# Shaping a minibinder against a head completion/stabilization protein

The target was a head completion/stabilization protein from Enterobacteriaceae, or possibly one domain of it. Its binding site was a largely helical surface, with a nonpolar patch bordered by charged residues and an adjoining loop.

Target sequence: MFDGKSIHYQQAIIQNDGFWPDIDAGDFEKSRSIPAVTSHETVLTALLCAVTEINTELAARREYWQEQGHIRAADIPGYTVLQPEPRNTDAQPERMQNHITALYTKAVYARAKADLLPESASVGRREAQPSSEASESRRTLLAEAAMAVRALLGRPRASIALID

Starting binder, 66 residues: MDREFRIHARYFLVILRYFQGPDPESFEDLERYLRGSDRLFARFFRLLVRRFGRRRVERAYEEAIR

In silico complex, binder last:
């Protein structure tokens, strides 16, 4: 019997574009229960695919926020929300920023894990099992990522009806 | 956008060192091999090209192998 506490998560931080948060590969492995046998290079590649794809999908939204003067996603007031009652402190903006970066991280993690699951297992000569359990998990992860991206694409209800 | 590209291209080139496949002699060889592959690294390559353009990715590759 072993304690199972000696799991070594990789200590790689994937630097992002300066606007979206950097991605901690070890945190991904821990948070999404990535099997320890999965090579570090494969995990990093999946995360990089997810980051690249999600950043592409969010490019217009990033430009919109950057044009408003936000340097990082963490600096944006949450579009979900209501500020708590007014206070005489600046701490409020960071909680709302966490909401947006949390959705981003959720999208990246879900998308990356979906890529780590076998899509069909058909490349093997034999199905590993009769159920499509892996395919169902991939579908759920893809839906999770898509929902998070859709939430990030929801803009504040600013009037854009007027164009010069 | 330049910062994003430099970071992602660096990761691509680092992972390429451990990629188990033909040792390409040129960007065109690498591109040809990866274009038809269903391997995850090939997907990363295609996403890079889609996001940043082939010319930028080619230039980064050529700089790395000189």

The binder's helix 1 lay against the target's loop, I13 to G18, while its helix 3 covered the target's helical face from T45 to T56. All structures and binding effects described here were computed, and none was measured in an experiment. Each variant was made from, and compared with, the best design up to that point, called the working design.

## The loop and the helical face

The first variant swapped Y to F at position 11. The binder's Y11 had hydrogen-bonded to the backbone of target I13 and Q15 and packed against I14 and L48. Predicted affinity decreased, and the binder could not be placed reliably. Phenylalanine is tyrosine without the hydroxyl, so the loop's backbone had probably lost a polar partner that mattered.

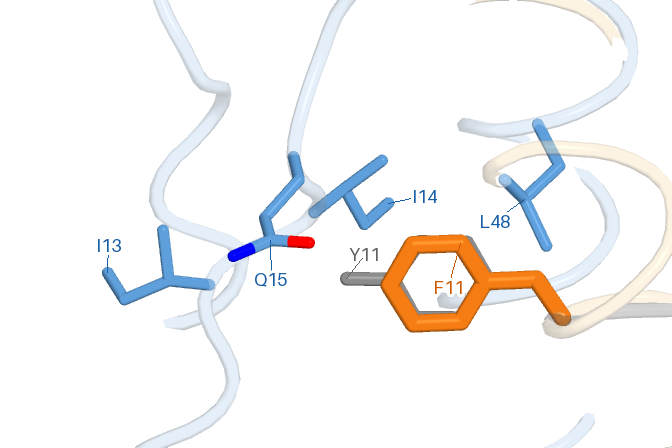
Y to F at position 11 beside target I13, I14, Q15 and L48, with the old side chain gray, the new one orange and target residues blue. In every panel, a dashed line is a polar contact in that particular model; the text follows the consensus of the predictions, so the two can differ.

Next came I to V at position 7 with F to M at position 44. The binder's I7 had rested on target Q15, and its F44 on target L48 and C49. The modelled interaction got weaker, with no dependable pose. Both swaps trimmed nonpolar surface, and either could have loosened the fit.

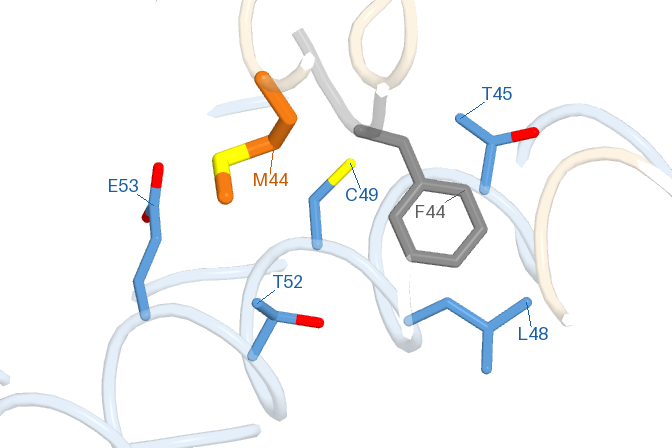
F to M at position 44, with target T45, L48, C49, T52 and E53.

Another variant combined L to K at position 40 and R to K at position 43. The binder's L40 had packed against target T45, A46 and D115. Its R43 had touched C49 and formed salt bridges with E53 and D115, close to the like-charged R111. This variant ranked lower, and its placement was uncertain. Lysine may have been too polar for leucine's seat, or less able than arginine's broad tip to bridge the acids.

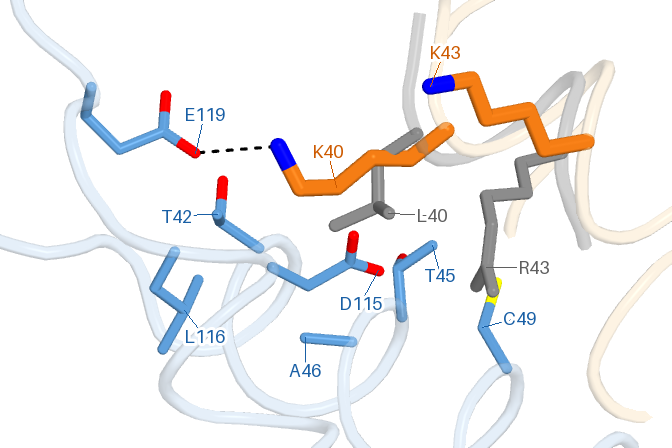
L to K at position 40 and R to K at position 43, near target T45, A46, C49 and D115.

I to V at position 7 was then paired with L to G at position 40, altering the contacts with target Q15 and with T45, A46 and D115, respectively. The pair was predicted to diminish binding, and no convincing complex emerged. Glycine offers no side chain and tends to destabilize helices, though the valine may have contributed too.

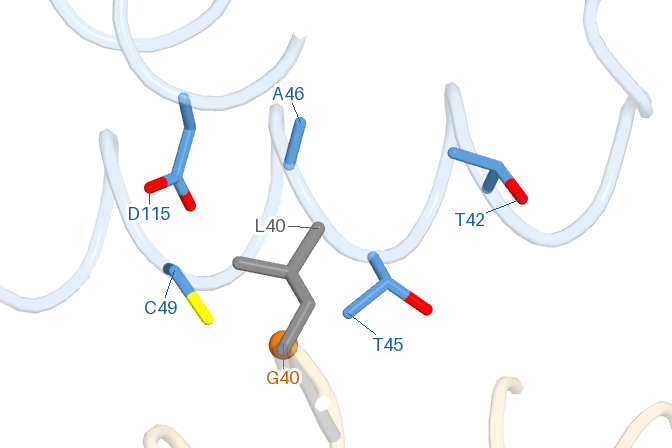
L to G at position 40, with target T42, T45, A46, C49 and D115.

A single swap, Y to I at position 11, replaced the tyrosine that had hydrogen-bonded to the target's loop and leaned on I14 and L48. The variant ranked lower and had no well-defined pose. Like phenylalanine, isoleucine has no side-chain group for hydrogen bonding, again suggesting that nonpolar packing was not enough here.

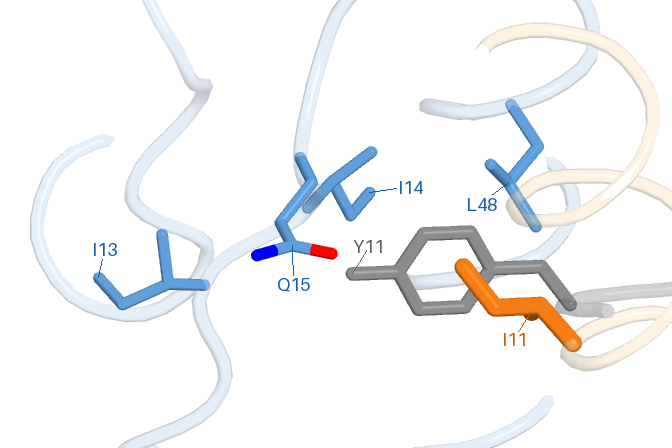
Y to I at position 11, with target I13, I14, Q15 and L48.

I to Q at position 7 came with R to I at position 51. The binder's I7 had met target Q15, while its R51 had lain along target T52, N55 and T56, near the positive R62. Predicted affinity fell, and the docking became unreliable. Any relief from charge repulsion was apparently outweighed, perhaps by losing arginine's reach or by a poorly fitting glutamine.

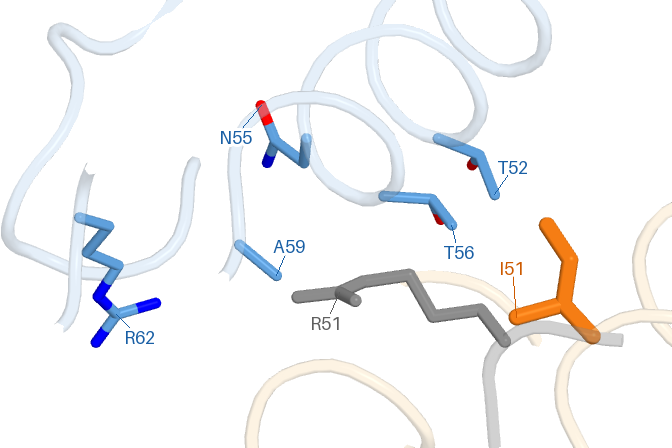
R to I at position 51, with target T52, N55, T56, A59 and R62.

F to Q at position 44 was tried alone, removing the ring that had covered target L48 and C49. The modelled interaction weakened, leaving no trustworthy pose. A polar amide is costly to bury against nonpolar side chains, so this patch likely needed a hydrophobic partner.

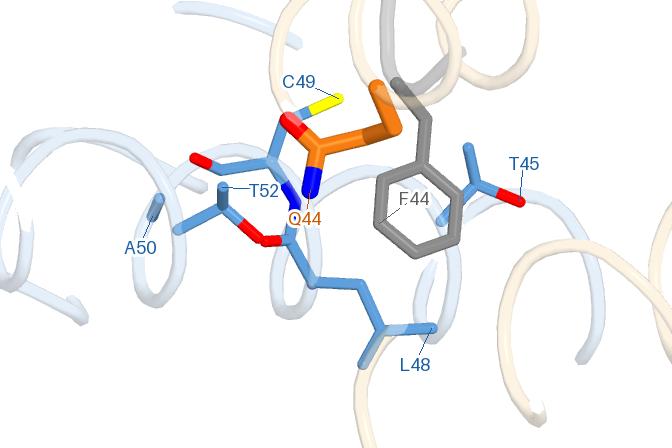
F to Q at position 44, with the variant laid onto the earlier design's pose beside target T45, L48, C49 and T52.

The following variant carried E to D at position 4 and R to D at position 43. The binder's E4 had hydrogen-bonded to target N55 and formed a salt bridge with R62, while lying against the like-charged D17. Its R43 had paired with target E53 and D115. The variant ranked lower, without a settled binding position. Charge reversal beside those acids was a plausible cause, as was the shorter reach at position 4.

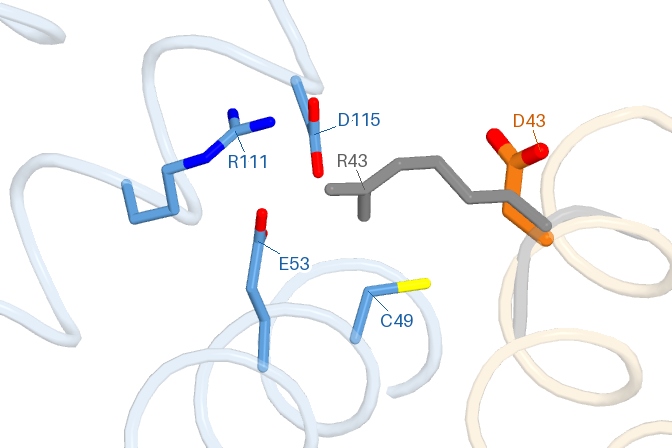
R to D at position 43, with the variant laid onto the earlier design's pose beside target C49, E53, R111 and D115.

## Helix 1, from the edge near E41 to the loop

F to Y at position 19 changed a helix 1 residue that had made no consistent contact with the target. The swap was predicted to boost binding, and the variant became the working design. The binder's Y19 now packed against target E41, and its neighbor Q20 gained a hydrogen bond to the same glutamate. A more polar ring may have suited this charged edge.

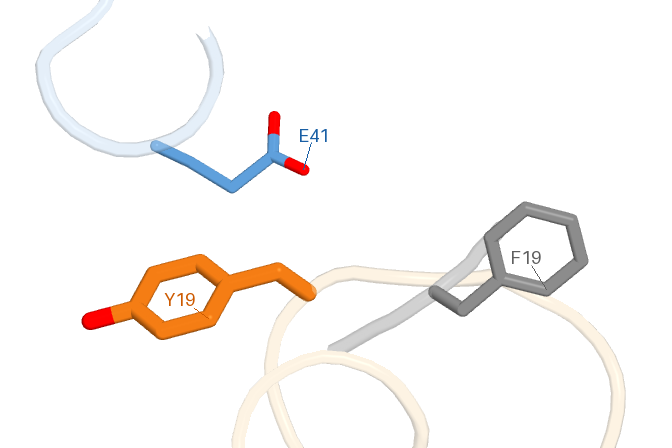
F to Y at position 19 near target E41, with the old binder laid onto the new pose.

H to M at position 8 was then combined with Y to Q at position 11. The binder's H8 had packed on target V51, and its Y11 had bonded to the loop backbone and touched I14 and L48. Predicted affinity increased greatly, and both swaps entered the working design.

The new Q11 hydrogen-bonded to the backbone of target Q15 and packed on L48, while M8 only grazed Q15, N16, L48, V51 and T52. The binder's I15 gained contact with target L44, and its E4 lost the bond to N55. Glutamine kept the hydrogen-bonding ability that phenylalanine and isoleucine had lacked, and its slimmer shape may have let the helix settle better. The methionine's share could not be separated out.

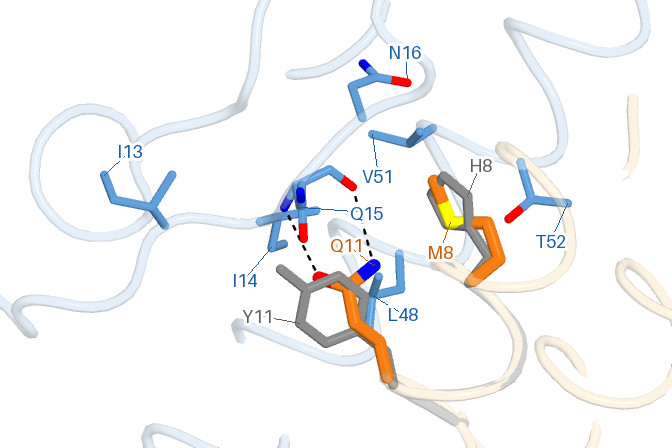
Y to Q at position 11 and H to M at position 8, with target I13, I14, Q15, N16, L48, V51 and T52.

## Around T45, L48 and the rim

The next variant made the swaps D to A at position 29 and F to H at position 41. The binder's D29, in helix 2, had no lasting target contact, and its F41, in helix 3, had just brushed target T45. The modelled interaction got much weaker. A29 made no steady contact either, and H41 skimmed target E41 and T45. The binder's I15 reached target L48, while its Q20 lost the bond to E41. These small shifts did not explain so large a drop.

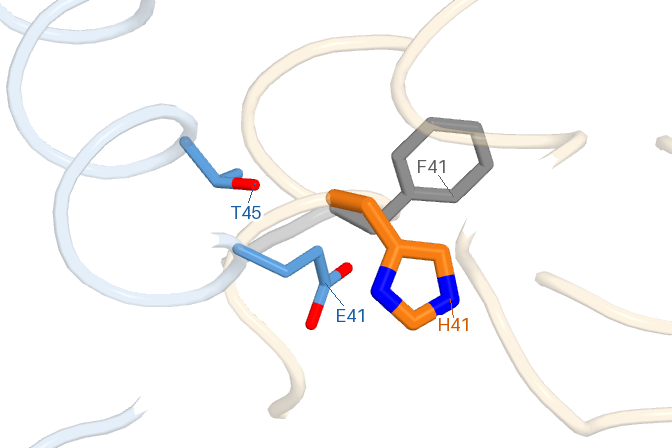
F to H at position 41, with target E41 and T45.

I to V at position 7 was also tried with F to H at position 41. In the working design, I7 had packed on target Q15 and N16, and F41 had lightly touched T45. This variant ranked far lower. V7 kept only Q15, while H41 packed on T45 and hydrogen-bonded to target E41, which Q20 released. The binder's Q11, I15 and Y18 gained packing on target I14, L48 and E41, respectively. Added contacts evidently did not guarantee a better prediction.

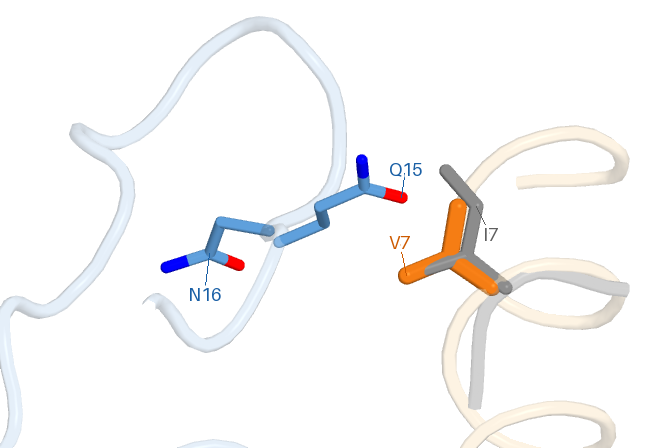
I to V at position 7, with target Q15 and N16.

M to Q at position 1 accompanied Q to F at position 11. The binder's M1 had no regular partner on the target, whereas its Q11 had bonded to the backbone of Q15 and packed on L48. Predicted affinity dropped sharply, and no reliable pose was found. Position 11 was the likelier cause, since phenylalanine alone had already fared poorly there.

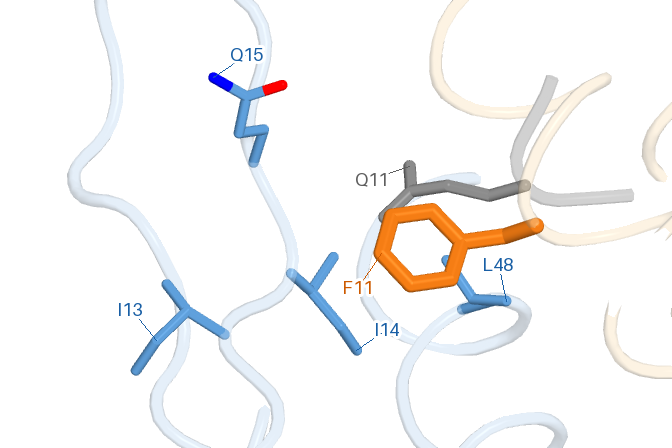
Q to F at position 11, with target I13, I14, Q15 and L48.

F to H at position 41 was then made by itself, replacing the ring that had grazed target T45. It was predicted to diminish binding greatly, enough to account for both earlier pairs containing it. H41 packed on T45, the binder's I15 and Y18 gained target L48 and E41, and its R39 hydrogen-bonded to the backbone of D115. Only the bond from Q20 to target E41 was lost. The contacts gave no clear explanation, but phenylalanine may have supported the binder's own core in a way the more polar histidine could not.

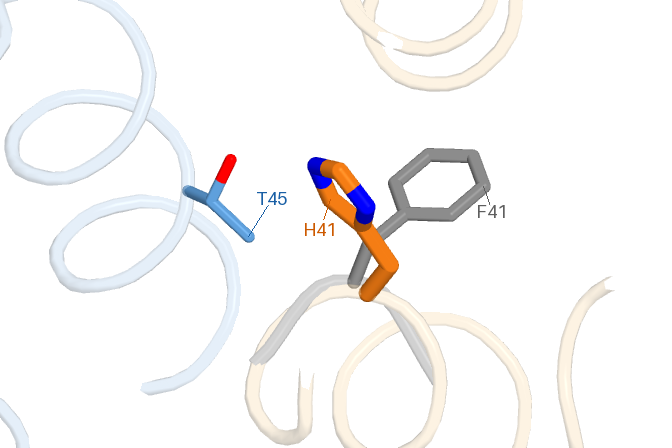
F to H at position 41, with target T45.

Another variant joined Y to F at position 19 with L to F at position 40. The binder's Y19 had lain against target E41, and its L40 against T45, A46 and D115. It ranked much lower, with no credible pose. One swap undid an earlier gain, and the other may have crowded a space that fitted leucine.

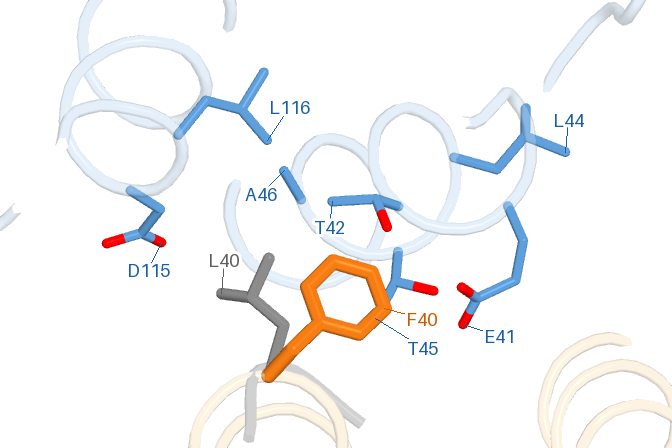
L to F at position 40, with the variant laid onto the earlier design's pose beside target T42, T45, A46 and D115.

M to K at position 8 came with L to F at position 47. The binder's M8 had loosely touched the target's loop and L48, V51 and T52, and its L47 had packed on C49, T52 and E53. The modelled interaction became far weaker, and the binder's position was unresolved. A charge beside nonpolar residues or an oversized ring could each have been responsible.

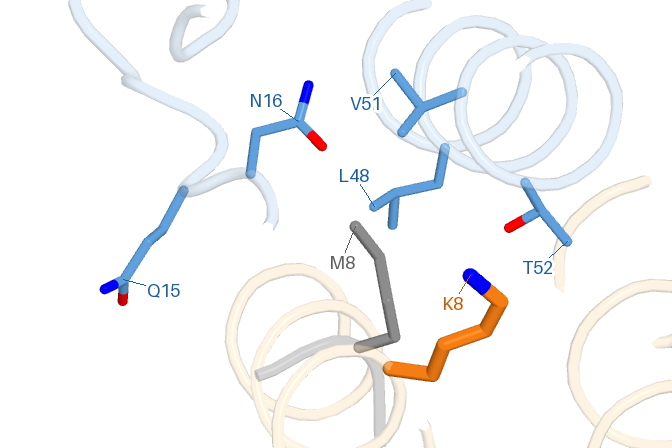
M to K at position 8, with target Q15, N16, L48, V51 and T52.

## The flanks at Q15 and E41

I to S at position 7 was combined with Q to A at position 20. The binder's I7 had packed on target Q15 and N16, and its Q20 had hydrogen-bonded to target E41. Together the swaps were predicted to boost binding greatly, and this became the working design.

S7 packed on target Q15 and hydrogen-bonded to its backbone, while A20 made no steady contact. The binder's E4 regained its bond to target N55, M8 settled on L48, and Y18 packed on E41. Meanwhile, the binder's Q11 lost its bond to Q15, and its I15 left target E41 and L44. A small hydroxyl side chain probably suited the loop, although helix-favoring alanine may also have helped. The bond from Q20 had evidently been dispensable here.

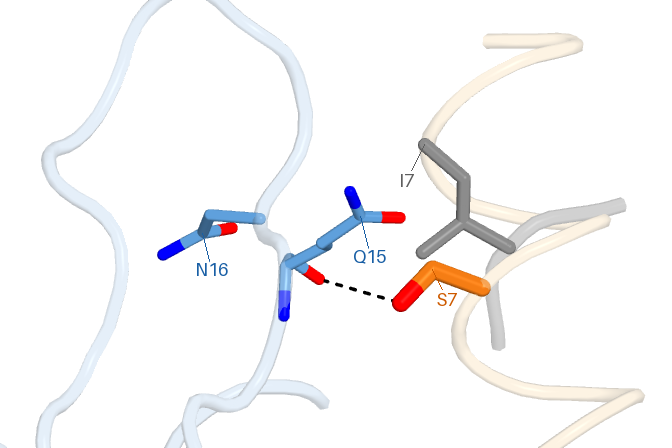
I to S at position 7, with target Q15 and N16.

A to D at position 20 was paired with F to H at position 41. The binder's A20 had no steady partner, and its F41 by now packed on target T45. Predicted affinity decreased steeply. D20 stayed clear of the target, and H41 only brushed target E41 and T45. Histidine's earlier showing made it the main suspect, though the aspartate could not be cleared.

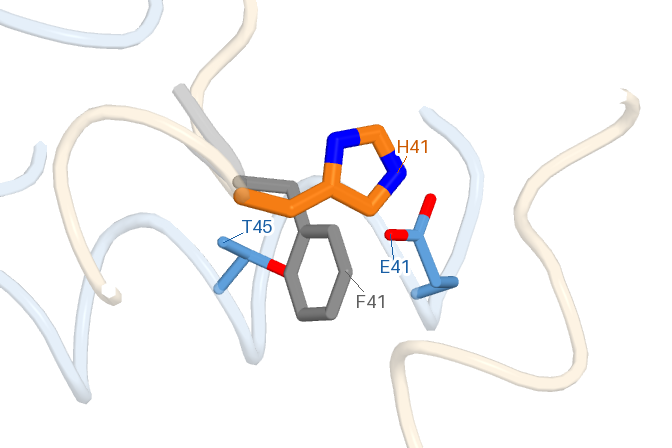
F to H at position 41, with target E41 and T45.

S to V at position 7 was tried with A to D at position 20. The binder's S7 had packed on target Q15 and bonded to its backbone, while A20 had made no lasting contact. The variant ranked far lower. V7 kept the packing without the bond, and D20 found no partner. The binder's Q11 bonded to Q15 again, M8 shifted from target L48 to V51, and F41 lost its packing on T45. Losing the hydroxyl may have mattered, as may placing an acid near target E41.

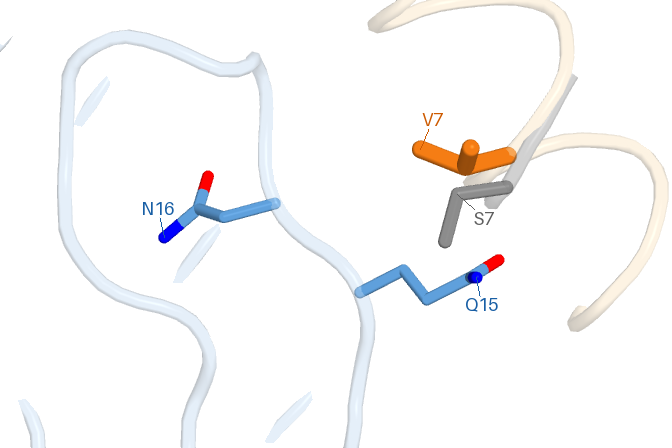
S to V at position 7, with target Q15 and N16.

## What the target wants from a binder

The best design overall carried I to S at position 7, H to M at position 8, Y to Q at position 11, F to Y at position 19 and Q to A at position 20. It ranked far higher than the start and had a confidently predicted interface.

Final binder: MDREFRSMARQFLVILRYYAGPDPESFEDLERYLRGSDRLFARFFRLLVRRFGRRRVERAYEEAIR

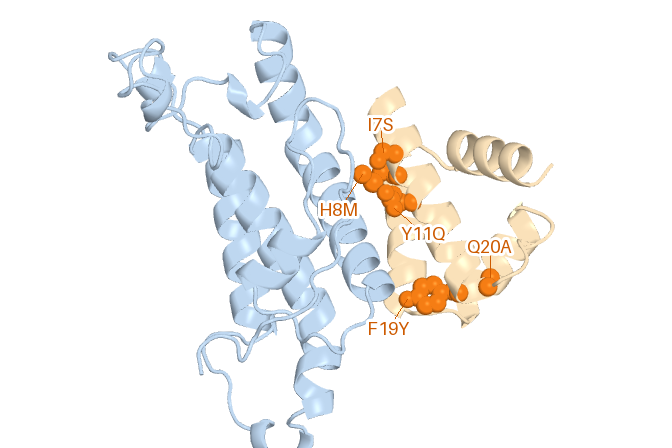
The whole final complex, with the target pale blue, the binder pale orange and side chains that differ from the start as orange spheres.

On helix 3, the predictions favored a hydrophobic strip: binder L40, F41, F44 and L47 against target T45, A46, L48, C49 and T52. Long, charged residues bordered the interface, with binder R43 pairing with target E53, R51 lying along T52, N55 and T56, and E4 reaching N55 and R62.

On helix 1, they favored polar side chains near the target's loop: a small serine at position 7 for the backbone of Q15, and glutamine at position 11, which joined M8 on target L48. At the edge, binder Y18 packed on target E41. Tyrosine at position 19 had helped there, although its own contact did not persist, and alanine served at position 20.

The clearest things to avoid, each tested alone, were phenylalanine or isoleucine at binder position 11, glutamine at 44 and histidine at 41. Evidence from paired swaps, and so less certain, also weighed against valine at 7, lysine at 8, aspartate at 20, and the replacements tried at 4, 40, 43, 47 and 51.